The binder covers a hydrophobic pocket on a peptidylprolyl isomerase from Dikarya, along with a charged patch at its rim and a neighbouring loop. All structures and binding outcomes here are computed, not measured.

Target sequence: MSAPATTQIEVLQEGDGKTFPKIGDLVTIHYTGTLENGKKFDSSRDRGKPFQCTIGVGQVIKGWDTGIPKLSLGSRSKLTIPGHEAYGPRGFPGLIPPNATLIFDVELIGIN

Starting minibinder, 79 residues: SKEENLNLAKVLVSAAEIAGLSKRIVRKLKKARKSYEKKGYFSKKDKKLLLDSIDEVESRKVLGIFSFLDKLRKVLRSQ

Here is the predicted structure of the unmutated complex.
Amino acid sequence: MSAPATTQIEVLQEGDGKTFPKIGDLVTIHYTGTLENGKKFDSSRDRGKPFQCTIGVGQVIKGWDTGIPKLSLGSRSKLTIPGHEAYGPRGFPGLIPPNATLIFDVELIGIN
Amino acid sequence: SKEENLNLAKVLVSAAEIAGLSKRIVRKLKKARKSYEKKGYFSKKDKKLLLDSIDEVESRKVLGIFSFLDKLRKVLRSQ
Repeated sequence: MSAPATTQIEVLQEGDGKTFPKIGDLVTIHYTGTLENGKKFDSSRDRGKPFQCTIGVGQVIKGWDTGIPKLSLGSRSKLTIPGHEAYGPRGFPGLIPPNATLIFDVELIGIN
Repeated sequence: SKEENLNLAKVLVSAAEIAGLSKRIVRKLKKARKSYEKKGYFSKKDKKLLLDSIDEVESRKVLGIFSFLDKLRKVLRSQ
């Protein structure tokens, strides 16, 4: 399968359809990240503690910064993130191969 | 295994660079990994360095590596 040109979003469970993150918001997220072959590389759910970040400001990978603001509060979505919107040709040595497409199952739990 | 532990340390070195930890700390982490490769264990001083660096990298919110850092923590605490 070829990588998408940009981050793709498949809604798995609808949120409130009204409340969306804005640039600079603090978002609270449960996620599970896998490679295209299904190998899990990270999961906040396994740790029992959600992840928080400031969205839209380059703190996290581009696919999150562009994708998360399109999710409404309470939603669960699958983000398919091409390598150039993730860790690019460098990858993350020892963890993520060069140009790897990443798949994140994201649950948007909180905004601010 | 030794190979797995070397890979876990490699991920920490990469994470430290991405997170913007000082060149001095990154250099020490590389030395610790090299020492482990030679000796097969982390010294007490190196274990403290790695554990402190894991905490610092986590505080800087580098996405995608938390599960690997947890594995390395377990290795360091089991020795």

Binder L63 reaches from a loop into the pocket, which is lined by target Y31, F51, V60, I61, W64 and F104. The binder's fourth helix begins against target D42, and its first helix lies along the target loop from F92 to G94.

Think of S67N as a predicted upgrade to binding. In the fourth helix, serine hydrogen-bonds to target D42 through both backbone and side chain. Asparagine keeps the backbone bond, while its longer amide bonds to target D46 and R47 instead, which probably suits this mixed-charge rim better. The swap is carried forward.

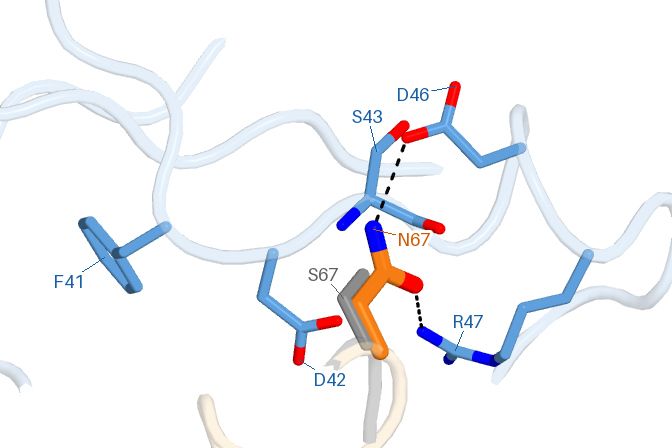
S67N beside target D42, D46 and R47, with the old side chain gray, the new one orange and target residues blue. These views use one predicted model apiece and draw its polar contacts as dashes; a bond that most other predictions lack is treated as absent in the text.

If the binder takes on I65K, its engagement with the target will likely be impaired. Isoleucine, at the start of the fourth helix, rests against target F92 and L95. Lysine only grazes the target, and the backbone bonds from binder positions 65, 66 and 67 to target D42 disappear. A charge seems ill suited to this greasy spot.

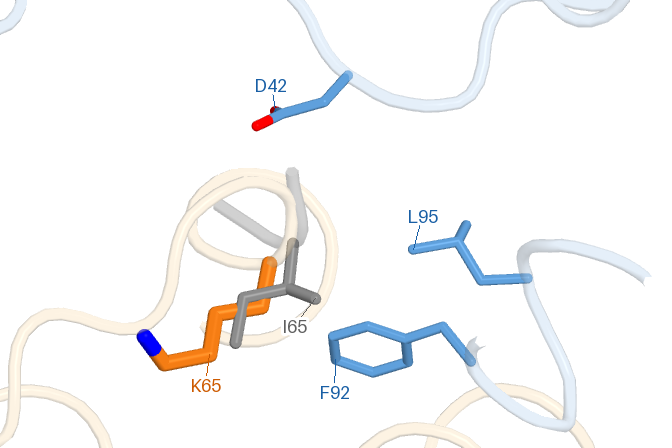
I65K with target D42, F92 and L95.

In the V62R variant, predicted binding is diminished. The loop valine leans on target F92, whereas arginine merely brushes target Q59 and V60. Binder K61 and L63 lose contacts too, suggesting that the long side chain unsettles the loop.

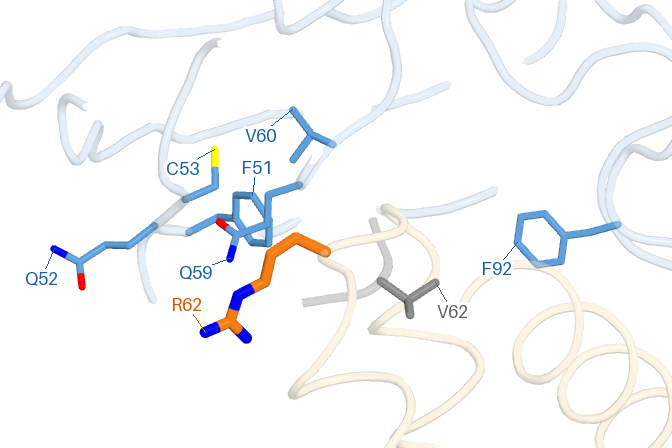
V62R with target Q59, V60 and F92.

In silico, the affinity of L63D+N67D falls far below that of the best design so far. No reliable pose emerges. One aspartate would bury a charge in leucine's pocket and the other would face target D42 and D46, so either could be responsible.

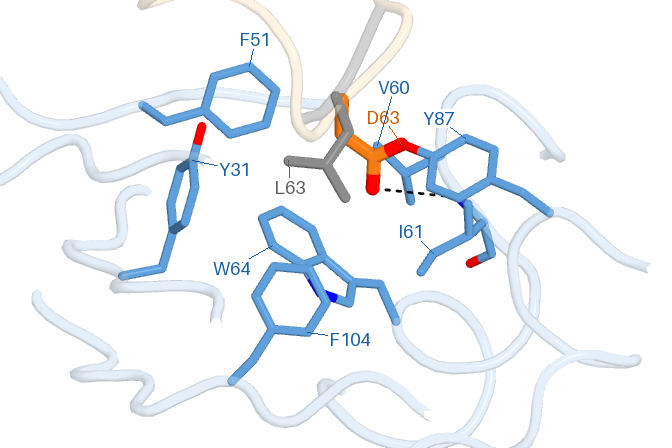
L63D among target Y31, F51, W64 and F104.

For the V11E variant, the modelled strength of binding shrinks sharply. This first-helix valine lies against target F92 and G94, and with glutamate the binder cannot be placed with confidence. A carboxylate there would presumably shed water without finding a partner.

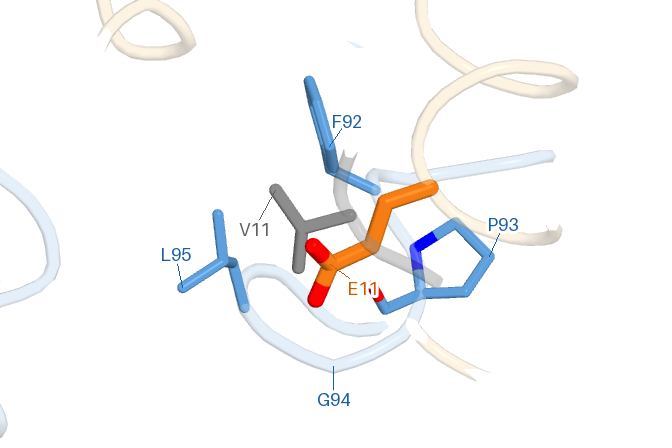
V11E beside target F92, P93, G94 and L95.

The predicted outcome of K61A is a loss of binding. The loop lysine lies along target F51 and Q59 and hydrogen-bonds to the backbone of target Q52. Alanine keeps only the F51 contact, apparently lacking the reach and polar tip for the rest.

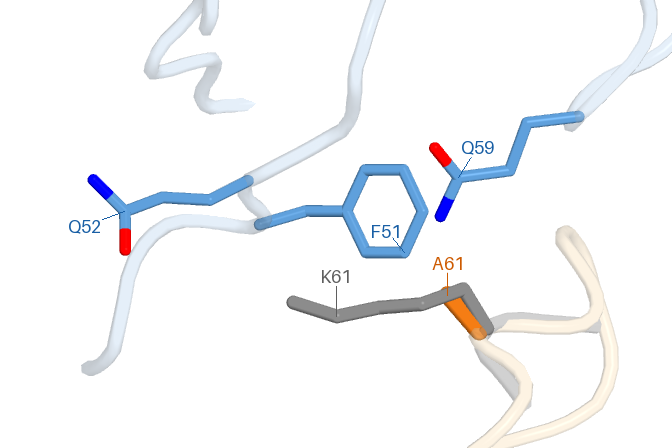
K61A with target F51, Q52 and Q59.

Think of K61T+I65Y as a severe downgrade to predicted binding. There is no trustworthy pose to inspect. Threonine probably cannot reach target Q52 as lysine does, and tyrosine adds bulk by target F92, but this variant cannot separate the effects.

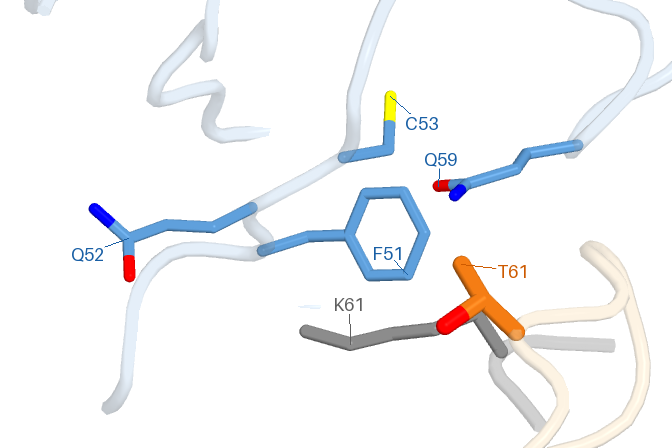
K61T with target F51, Q52, C53 and Q59.

If the binder takes on N67R, its engagement is expected to weaken. Asparagine's hydrogen bonds to target D42, D46 and R47 vanish, and arginine only skims target K40 and D42. Despite the nearby acids, fit seems to matter more here than positive charge.

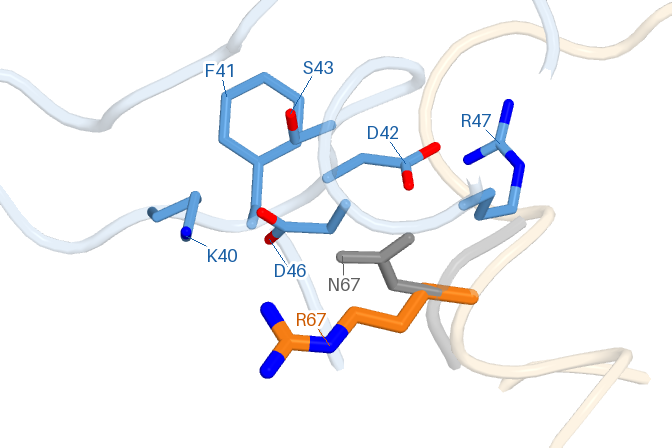
N67R with target K40, D42, D46 and R47.

In the L63Y variant, computed binding is greatly diminished. Leucine fills the pocket and bonds through its backbone to target Y87, while tyrosine yields no dependable pose. Its rigid ring may force the hydroxyl against the nonpolar lining.

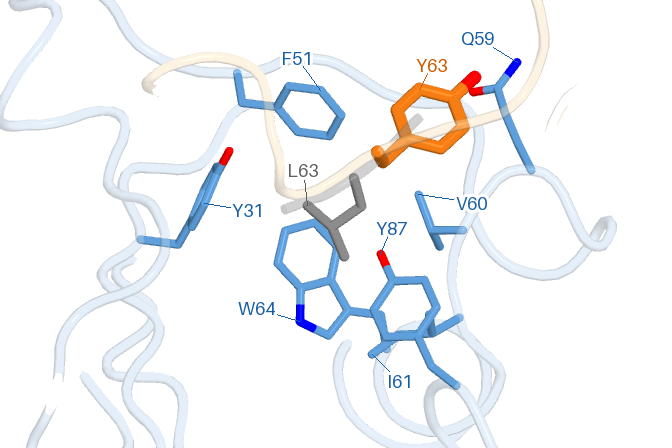
L63Y among target Y31, F51, W64 and Y87.

In silico, the L63W variant's affinity declines relative to the best design so far. Tryptophan touches the same pocket residues as leucine and keeps the bond to target Y87, but binder K61 loses its hold on target F51 and Q52. The pocket seems to admit the larger ring at some cost to the adjoining binder loop.

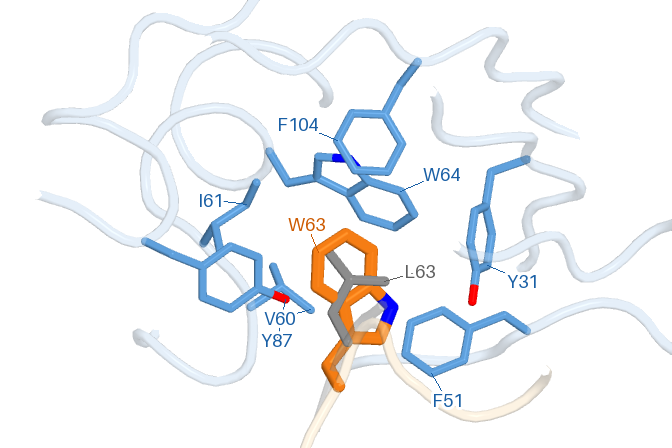
L63W among target Y31, F51, W64 and F104.

For I65Y alone, the predicted strength of binding shrinks. Tyrosine retains isoleucine's contacts with target D42, F92 and L95, and although binder L63 slips off target V60, the contacts do not clearly explain the decline. It is milder than with K61T+I65Y, which suggests that threonine contributes to that larger loss.

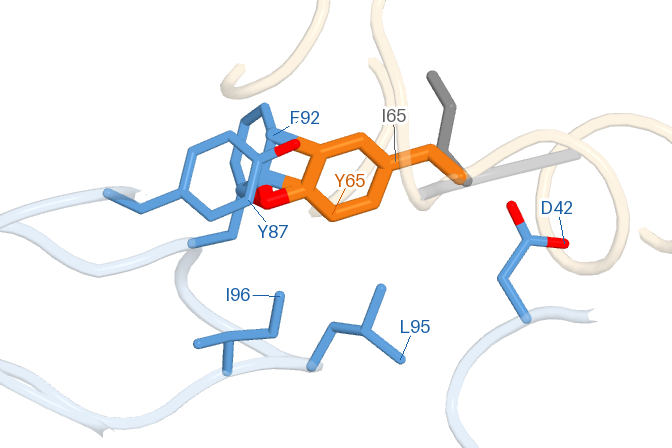
I65Y with target D42, F92 and L95.

The computed outcome of A15M+F68M is a loss of binding. In the first helix, methionine meets target F92 as alanine does; in the fourth, it scarcely reaches target L95, where phenylalanine sits snugly. Binder K10 and K61 also shed contacts. Losing the ring may matter, but neither swap is tested alone.

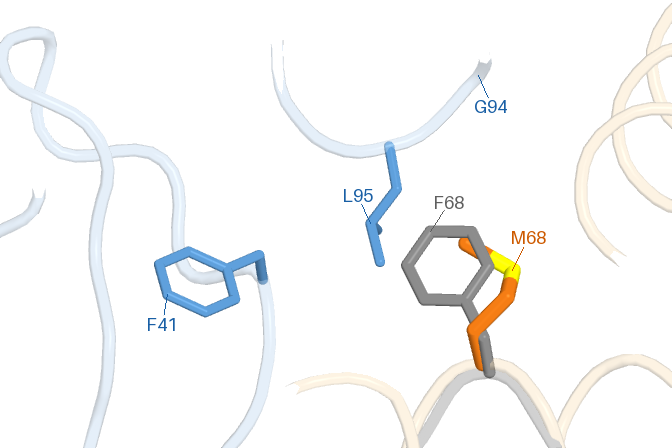
F68M with target F41, G94 and L95.

Think of G64E as a downgrade to modelled binding. The loop glycine bonds through its backbone to target D42. Glutamate instead enters the pocket, touching target V60, I61 and W64 and hydrogen-bonding to Y87 and the I61 backbone, while binder K61 and V62 lose contacts. Burying a charge and rearranging the loop probably cost more than the new bonds repay.

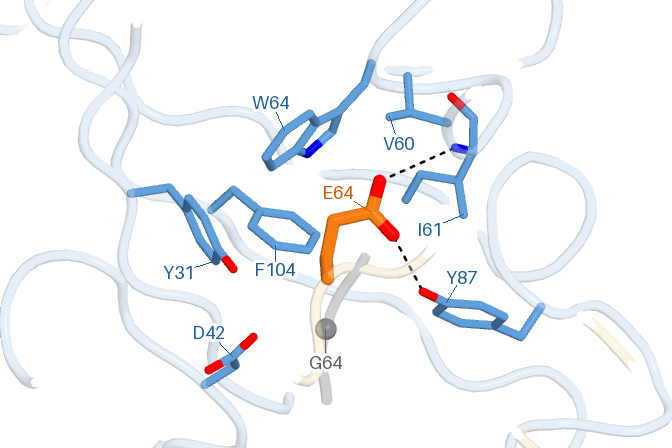
G64E with target D42, I61, W64 and Y87.

If the binder takes on F66G, its engagement is predicted to be greatly enhanced. Phenylalanine, in the first turn of the fourth helix, lies against target R47 and F51. Glycine gives that up but keeps the backbone bond to target D42, while binder I18 gains target Y87 and binder L63 loses target V60. These contacts hardly explain so large a gain; perhaps less bulk or a freer backbone lets the binder settle better. F66G joins S67N in the best design so far.

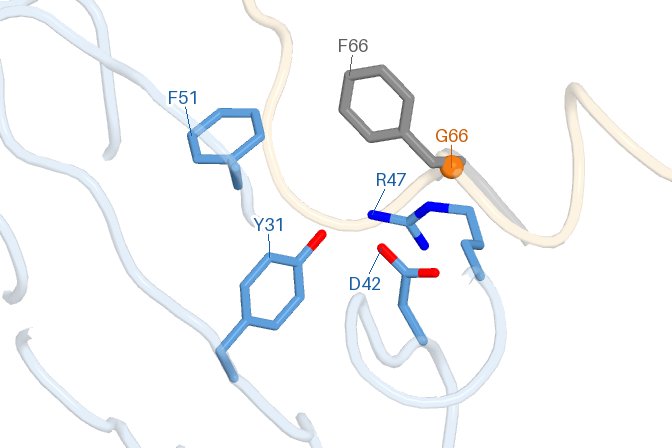
F66G with target D42, R47 and F51.

In the S14M variant, predicted binding is diminished. This first-helix serine sits against target F92 and P93 and hydrogen-bonds to the P93 backbone. Methionine keeps the packing and extends to target R90, but that apparently does not make up for the lost bond.

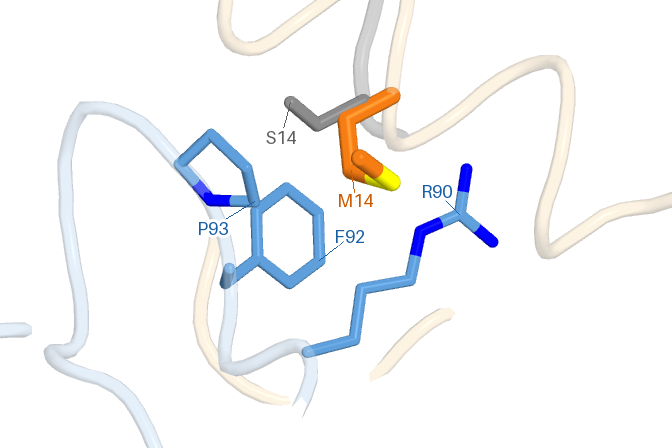
S14M with target R90, F92 and P93.

In silico, the E17R variant's affinity is on par with the best design so far. The first-helix glutamate makes only glancing contact with target R90, and arginine puts a like charge near it. Solvent probably screens this peripheral site. The swap is not kept.

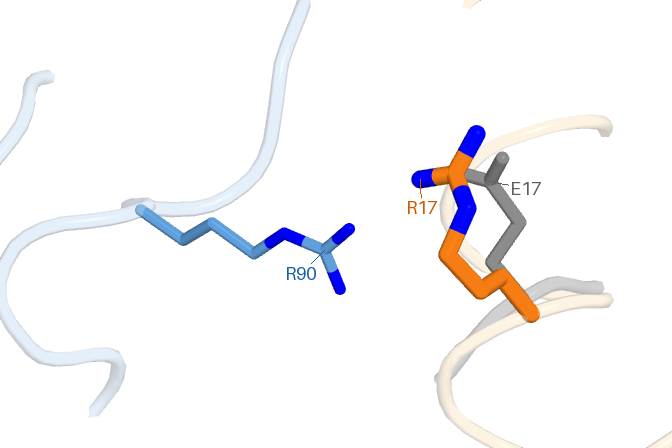
E17R beside target R90.

For the K10L+I65A variant, the predicted strength of binding grows. In the first helix, leucine covers target P93 and G94 as lysine does, without the charge. Alanine still touches target F92, though it loses isoleucine's backbone bond to target D42. A more nonpolar contact or less crowding could help, but neither swap can be credited alone. Both are kept.

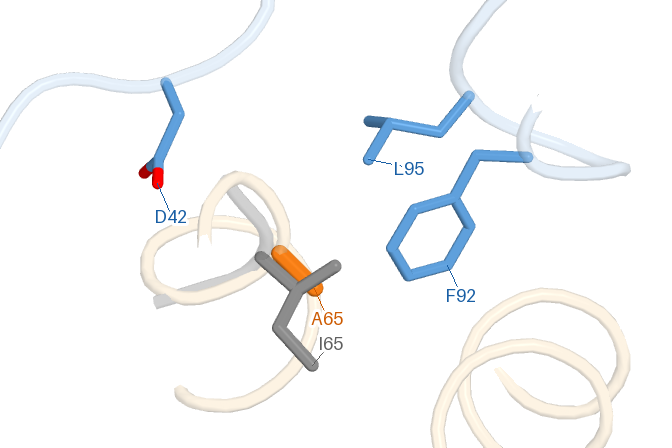
I65A with target D42, F92 and L95.

The best design overall is K10L+I65A+F66G+S67N, which has a confidently modelled interface and is predicted to bind far better than the start.

Final sequence: SKEENLNLALVLVSAAEIAGLSKRIVRKLKKARKSYEKKGYFSKKDKKLLLDSIDEVESRKVLGAGNFLDKLRKVLRSQ

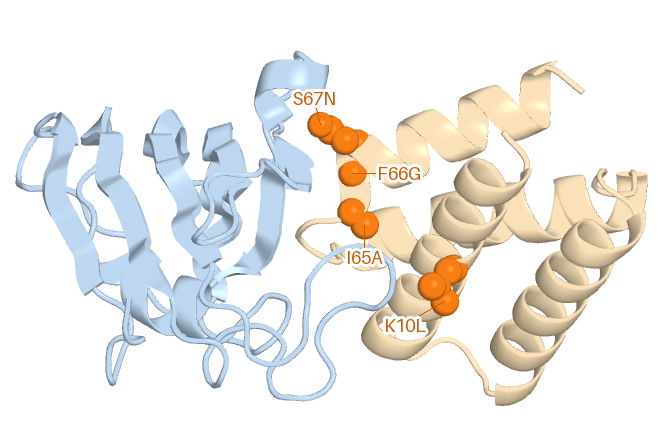
The whole final complex, with the target pale blue, the binder pale orange and the side chains that differ from the start as orange spheres.

For this target, the predictions favor leucine at binder position 63 to fill the pocket, in a loop with lysine at 61 to reach the target Q52 backbone, compact valine at 62 and glycine at 64. In the fourth helix they favor glycine at 66, its backbone bonded to target D42, and asparagine at 67 to bond with target D46 and R47. Alanine at 65 and phenylalanine at 68 also fit, as does leucine at 10, though that evidence comes from paired swaps. Along the target's F92 loop, they favor a largely nonpolar face of binder L10, V11, A15 and I18, with S14 supplying a hydrogen bond. They disfavor charge at binder positions 11 and 62 through 65, aromatic rings at 63, 65 and 66, and long side chains in place of the short hydrogen-bonding ones at 14 and 67.